# Fitting a minibinder to a bacterial toxin

How does a small protein cover an oily patch while satisfying the charged and polar groups around it? This site on a bacterial toxin poses that problem across its strands, a loop and a helix.

Target sequence: MRVVKETFGFDWDEGNREKPRSHGLTPEETEEAFFDENKVAFADWKHSAKEQRITLLGKTKKGRLLNITYMIRAKKIRIITARPINRKEVALYEKAA

Starting minibinder, 63 residues: SEYKSYREEAKDLYNFMKSRGIKLSKSLDKLYKSFMSDDGDMSDNQFMILFFILLKEYEKHLQ

Computed backbone of the complex, before any changes:
Amino acid sequence: MRVVKETFGFDWDEGNREKPRSHGLTPEETEEAFFDENKVAFADWKHSAKEQRITLLGKTKKGRLLNITYMIRAKKIRIITARPINRKEVALYEKAA
Amino acid sequence: SEYKSYREEAKDLYNFMKSRGIKLSKSLDKLYKSFMSDDGDMSDNQFMILFFILLKEYEKHLQ
């Protein structure tokens, strides 16, 4: 997984640690999606005036598909939002992978 | 600066491809139409993903 190889890991603090948990996701499950060999990522140029936001569609080890928005900050992956995908996003992942 | 939503970007790209005679697969065409007919809570993030899928399809025809 290229972005993980080029970073110093994940940036969790009090500001973002609970965001995955509001959707029933642990931080560990959220991180797993970055190792999905079939993951796809999309650079969001419309919301990236100061910091580039990227949306990732990727699977956990248990096969749960996630939609994750993140940025790179100080060479670490910082999760902005993470949630399970909805039904229409399954088709997006299948078409993109 | 232009503040076109990703929904509008996807629509414009789709219409452009159709005007050029570029055929989309039935599954992609159905997916596009399903997204554009949705009155629900589709976010611009989801339309961004659709836009990039359409763009990848267009790029295949440019080779």

All structures and binding changes here are computed predictions, not laboratory observations. Each variant makes replacements in the working design, the best binder so far.

## 1. L28I, L31A, D38S and I53V

Binder L28 grazes target K95, L31 rests on target A91, D38 pairs with target K88, and I53 covers target L92, K95 and A96. Is binding stronger, weaker or unchanged with these replacements?

Weaker, the prediction says, and the working design stays. No reliable pose emerges. Smaller hydrophobic side chains and a lost charge could both contribute.

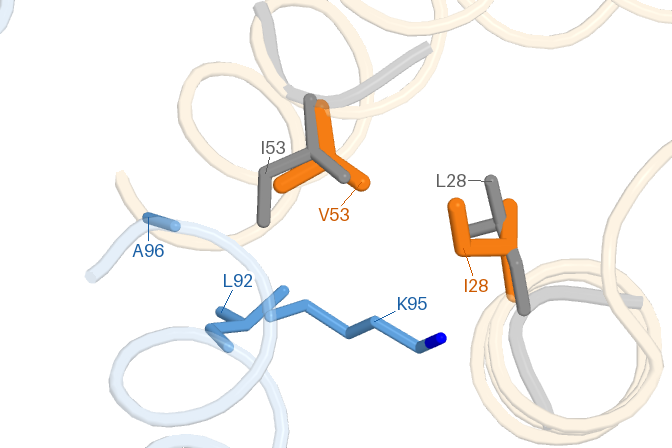
I53V and L28I overlaid on the earlier pose, with old side chains gray, new ones orange, and target L92, K95 and A96 blue. Only one of the repeated predictions is pictured each time, with dashes for its possible hydrogen bonds; the discussion ignores those that don't recur across predictions.

## 2. S34D and N45Q

Binder S34, in helix 2, hydrogen-bonds to target K88, and N45, in helix 3, to target T55 and N67. Does this variant stick better?

Yes, predicted binding improves, and it becomes the working design. Q45 keeps the old partners, packs against target T55 and bonds to target T69, while D34 has no stable contact. Glutamine's extra reach may help, though neither replacement is tested alone.

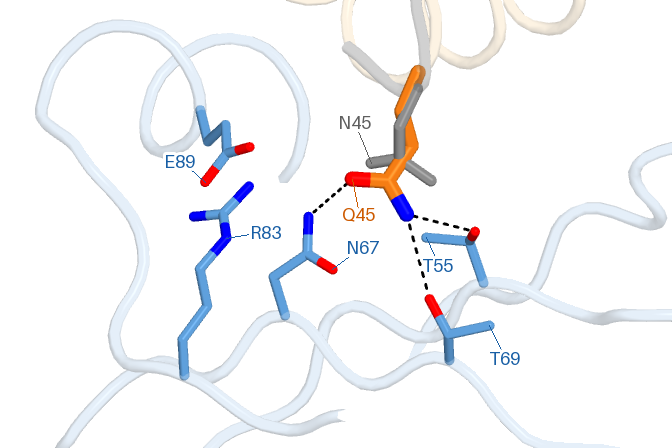
N45Q beside target T55, N67 and T69.

## 3. E9Q, S25L, F35I and M42Y

Binder E9 forms a salt bridge with target K46, and S25 hydrogen-bonds to target K95. Binder F35 and M42 lean on target K88, with F35 also meeting target L92. Do these replacements weaken or strengthen binding?

They weaken predicted binding sharply and are dropped. The pose is uncertain, but removing a charge, a hydroxyl and the F35 ring may loosen several anchors together.

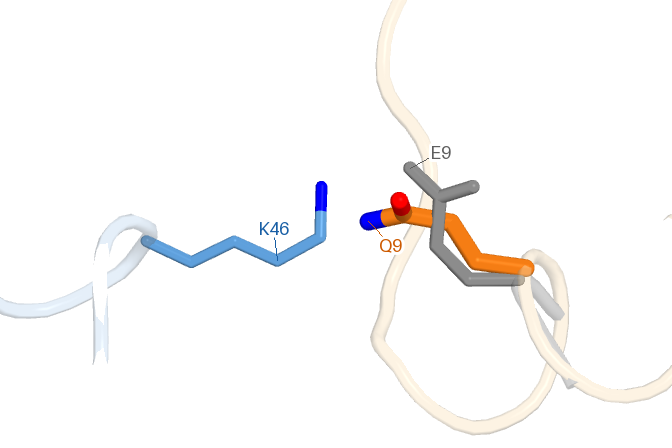
E9Q overlaid on the earlier pose near target K46.

## 4. M48E and I49V

In helix 3, M48 touches target D44, and I49 sits against target F42, L57 and L92. Is the result a stronger binder, a weaker one, or no different?

A much weaker one is predicted, so neither replacement stays. There is no dependable pose to inspect. Glutamate may repel target D44, and valine may underfill the hydrophobic patch.

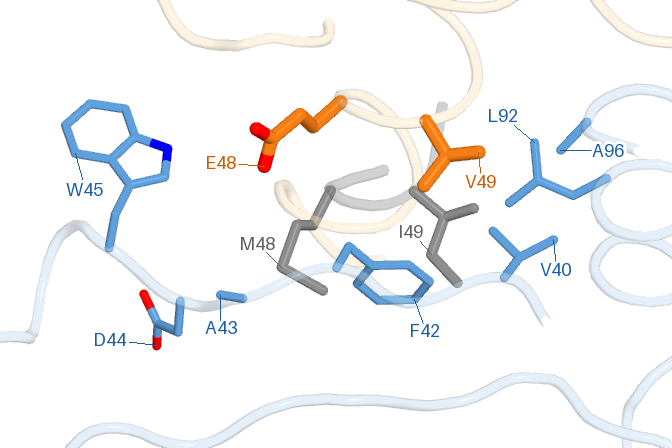
I49V and M48E near target F42, D44 and L92.

## 5. R20S, S25D, Q46T and F52Q

Binder R20 has no lasting contact, S25 and Q46 hydrogen-bond to target K95 and E89 respectively, and F52 lies against target F42. Does this set improve the grip?

Yes, modelled binding improves, and all four carry forward. D25 forms a salt bridge with target K95, T46 keeps the bond to target E89, and S20 stays unengaged. Q52 still meets target F42 while bonding to the backbone of target A43. The new polar interactions plausibly help.

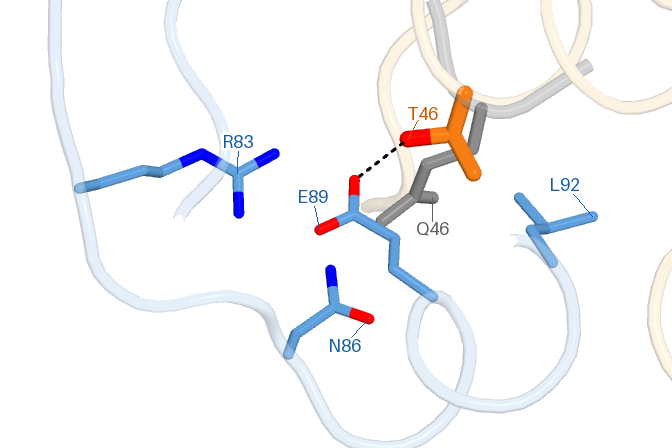
Q46T near target E89 and L92.

## 6. L28V and Q45K

Binder L28 now rests on target K95, while Q45 bonds to target T55 and T69. Does this pair strengthen binding or weaken it?

Computed binding weakens greatly, and the working design stands. V28 still touches target K95, but K45 retains only the bond to target T69. Lysine cannot accept hydrogen bonds as an amide does, and nearby target R83 may repel it.

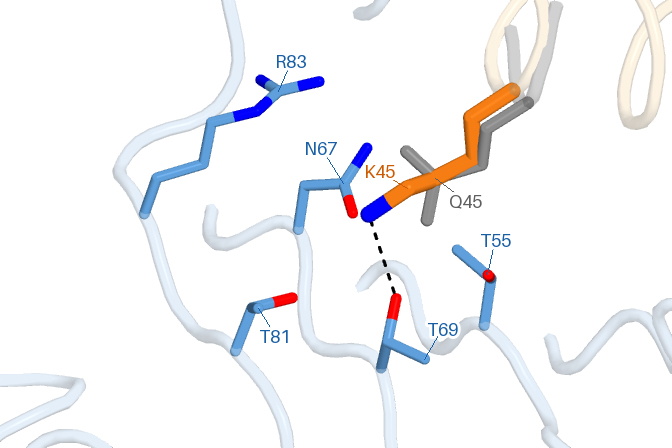
Q45K among target T55, N67, T69 and R83.

## 7. E2P and I49M

Binder E2 has no regular partner, while I49 contacts target F42, L57 and L92. Where does this variant belong: stronger, weaker or unchanged?

Stronger, by prediction, and both replacements are kept. P2 makes no stable contact. M49 holds the old partners and adds target T55 and E89, while binder F51 and I53 gain packing on target W45 and F42 respectively. Methionine's long, flexible chain probably suits this surface.

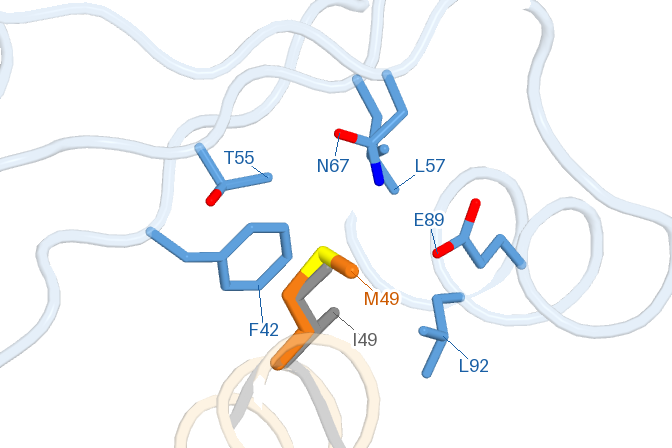
I49M among target F42, T55, L57, E89 and L92.

## 8. D41N and T46N

Binder loop residue D41 has no steady partner, and T46 hydrogen-bonds to target E89. Do two asparagines make the binder hold tighter?

No, predicted binding stays roughly where it was, and the working design is retained. N46 preserves the bond to target E89, suggesting that either small polar side chain can serve.

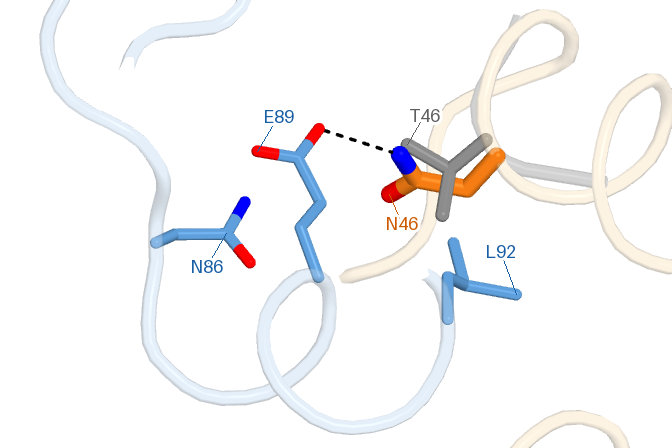
T46N beside target N86, E89 and L92.

## 9. Y6V and M49L

Binder Y6, in helix 1, packs against the target loop, hydrogen-bonding to its D44 and the backbone of its W45 and K46. Binder M49 covers the patch around target L57. Does binding fall or rise?

It falls steeply in the prediction, and the variant is set aside. No trustworthy pose results. Valine lacks tyrosine's ring and hydroxyl, and branched leucine may fit less well than methionine.

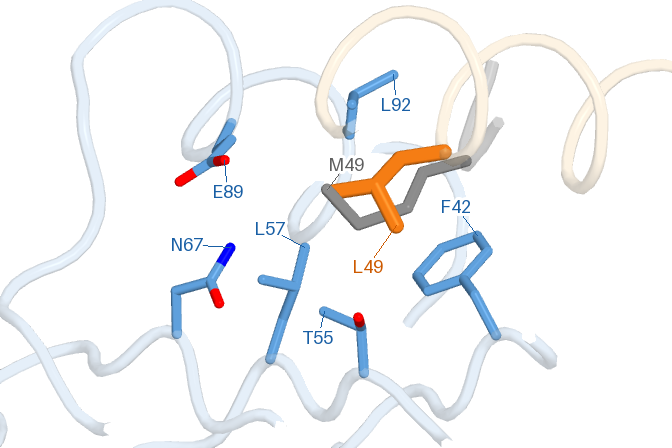
M49L near target F42, L57 and L92.

## 10. E9D and D25N

Binder E9 and D25 form salt bridges with target K46 and K95 respectively. Should this variant count as stronger, weaker or the same?

Weaker, as modelled, so it is not kept. D9 maintains its salt bridge, but N25 offers target K95 only a hydrogen bond. Losing that charge pair is the likelier cause, although the shorter D9 may contribute.

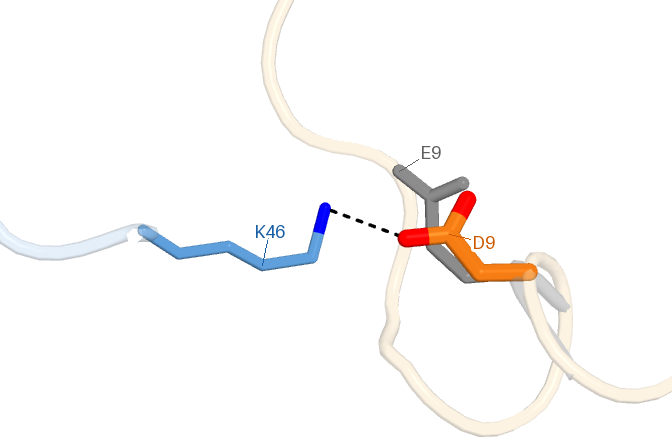
E9D beside target K46.

## 11. Y6W and Q45N

Binder Y6 bonds to the target loop from D44 to K46, and Q45 to target T55 and T69. Do a bigger ring and a shorter amide help it stick?

No, predicted binding gets worse, and both are discarded. W6 lies along the loop without tyrosine's hydrogen bonds, and N45 keeps target T55 but misses T69. Packing apparently cannot make up for those bonds.

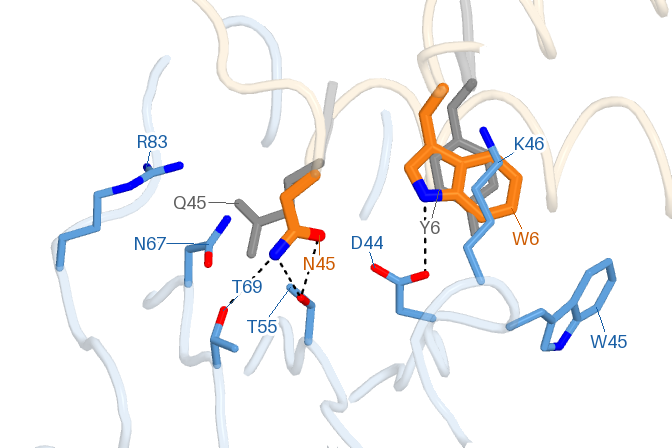
Y6W and Q45N with target D44, W45, K46, T55 and T69.

## 12. L31Q and M49F

Binder L31 now touches target L92 and K95, while M49 nestles among target F42, L57 and L92. Does this pair loosen or tighten binding?

It is predicted to loosen binding greatly, leaving the working design in place. With no credible pose, the reasons are tentative: glutamine puts polarity on an oily contact, and a rigid phenyl ring may crowd the patch.

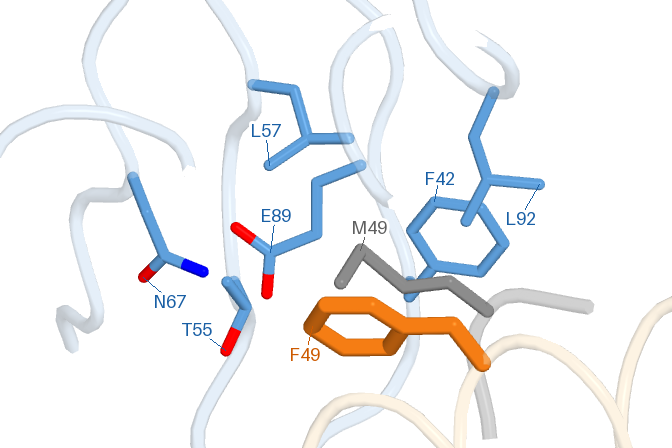
M49F near target F42, L57 and L92.

## 13. K4P and Y6L

The backbone of binder K4 hydrogen-bonds to target K46, and Y6 grips the same loop. Is the variant stronger, weaker or level?

Its computed binding is weaker, and it goes no further. Neither P4 nor L6 holds the target steadily, and binder E9 loses its salt bridge to target K46. These neighboring interactions may support one another.

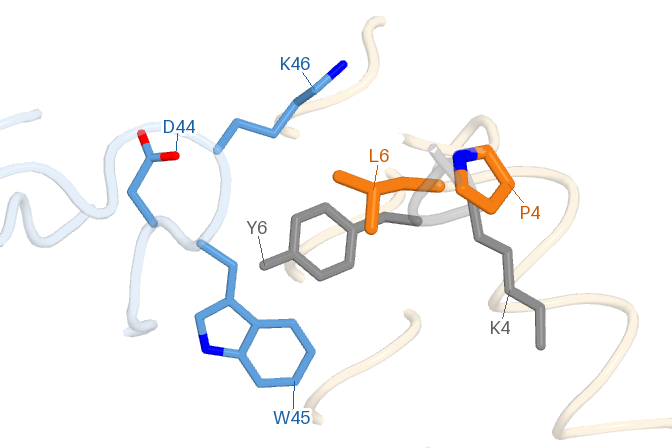
Y6L and K4P beside target D44, W45 and K46.

## 14. L31I and M42V

Binder L31 lies against target L92 and K95, and loop residue M42 against target K88. Do these replacements improve binding?

Yes, in the prediction, and both join the working design. I31 meets target A91 and K95, while V42 keeps target K88. Binder D34 gains a salt bridge to target R87, and L50 regains target L92. Subtle repacking may seat the helices better.

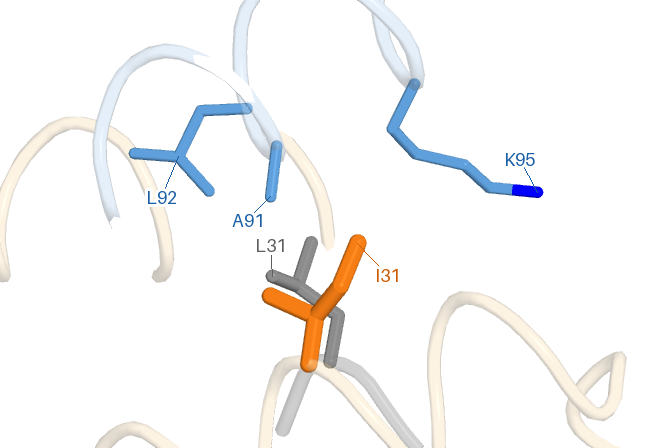
L31I near target A91, L92 and K95.

## 15. D34E, Q45D, M48I and I53L

Binder D34 pairs with target R87 and K88, and Q45 bonds to target T55. M48 touches target F42 and D44, while I53 meets target F42, L92 and A96. Does this set weaken or strengthen the hold?

The predicted hold is far weaker, so the set is dropped. I48 and L53 still pack against the target, but E34 loses its salt bridges and D45 has no stable partner. The polar losses seem the likeliest explanation.

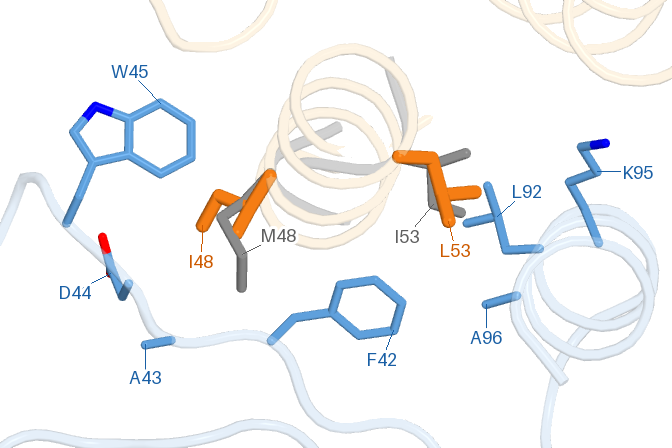
I53L and M48I with target F42, D44, W45, L92 and A96.

## 16. I31G and D34E

Binder I31 rests on target A91 and K95, and D34 pairs with target R87 and K88. Which is it here: stronger, weaker or no change?

Much weaker, as computed, and neither is adopted. Both positions lose steady contact, and binder V42 leaves target K88. Glycine removes packing and may destabilize helix 2, while glutamate may place its charge poorly.

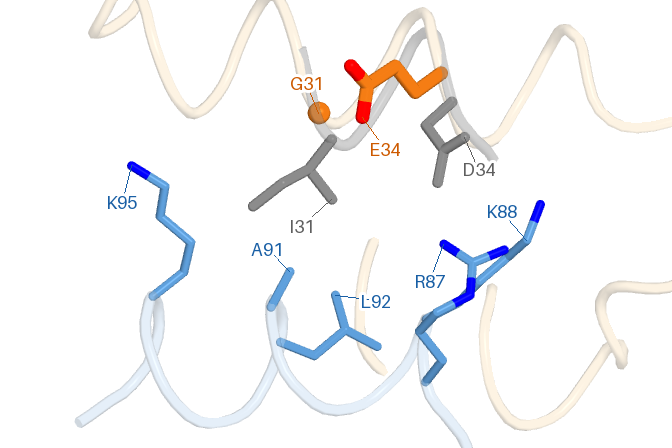
I31G and D34E near target R87, K88, A91 and K95.

## 17. K11E and D41N

Neither binder K11, in helix 1, nor D41 touches the target consistently. Does replacing them make the binder stick better?

Yes, predicted binding improves, and both are kept. Neither new residue gains a stable partner, and binder D34 loses its backbone hydrogen bond to target K88. The contacts do not explain this gain.

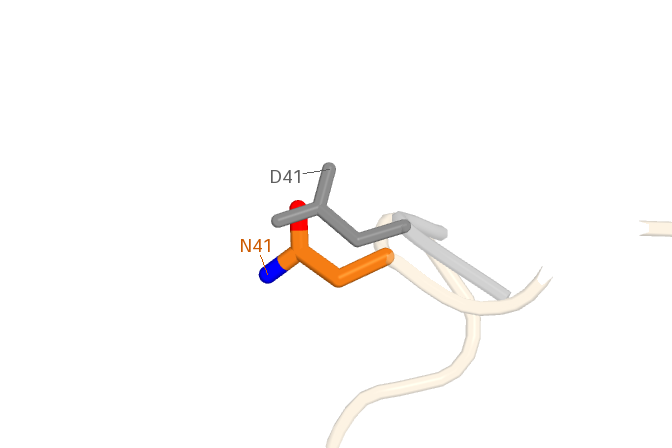
D41N, with no target residue close enough to draw.

## What this target wants

Variant 17 is the best design overall, predicted to bind far better than the start. It carries E2P, K11E, R20S, S25D, L31I, S34D, D41N, M42V, N45Q, Q46T, I49M and F52Q.

Final sequence: SPYKSYREEAEDLYNFMKSSGIKLDKSLDKIYKDFMSDDGNVSDQTFMMLFQILLKEYEKHLQ

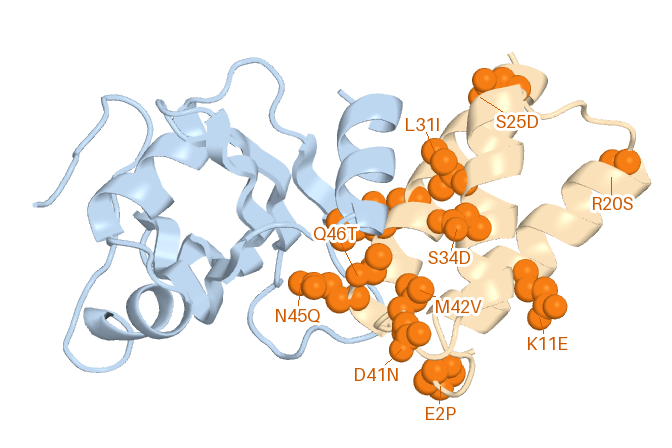
The final complex, with the target pale blue, the binder pale orange and side chains that differ from the start as orange spheres.

Because replacements come in groups, individual preferences remain inferences. The predictions favor a hydrophobic center, with flexible methionine at binder position 49 against target F42, L57 and L92, supported by binder I31, F35, L50 and I53.

Around that center, they favor well-placed hydrogen bonds: tyrosine at 6 for the target loop, glutamine at 45 for the strands around target T55 and T69, a small polar residue at 46 for target E89, and glutamine at 52 for the backbone of target A43. Acidic side chains complete the rim, with binder E9 facing target K46, D25 facing target K95, D34 facing target R87 and K88, and D38 also facing target K88.

The predictions disfavor variants that replace binder Y6, put a charge at 45, lengthen D34 to glutamate, neutralize D25, make 31 tiny or polar, or put valine, leucine or phenylalanine at 49. At this site, reach and shape appear to matter alongside charge and oiliness.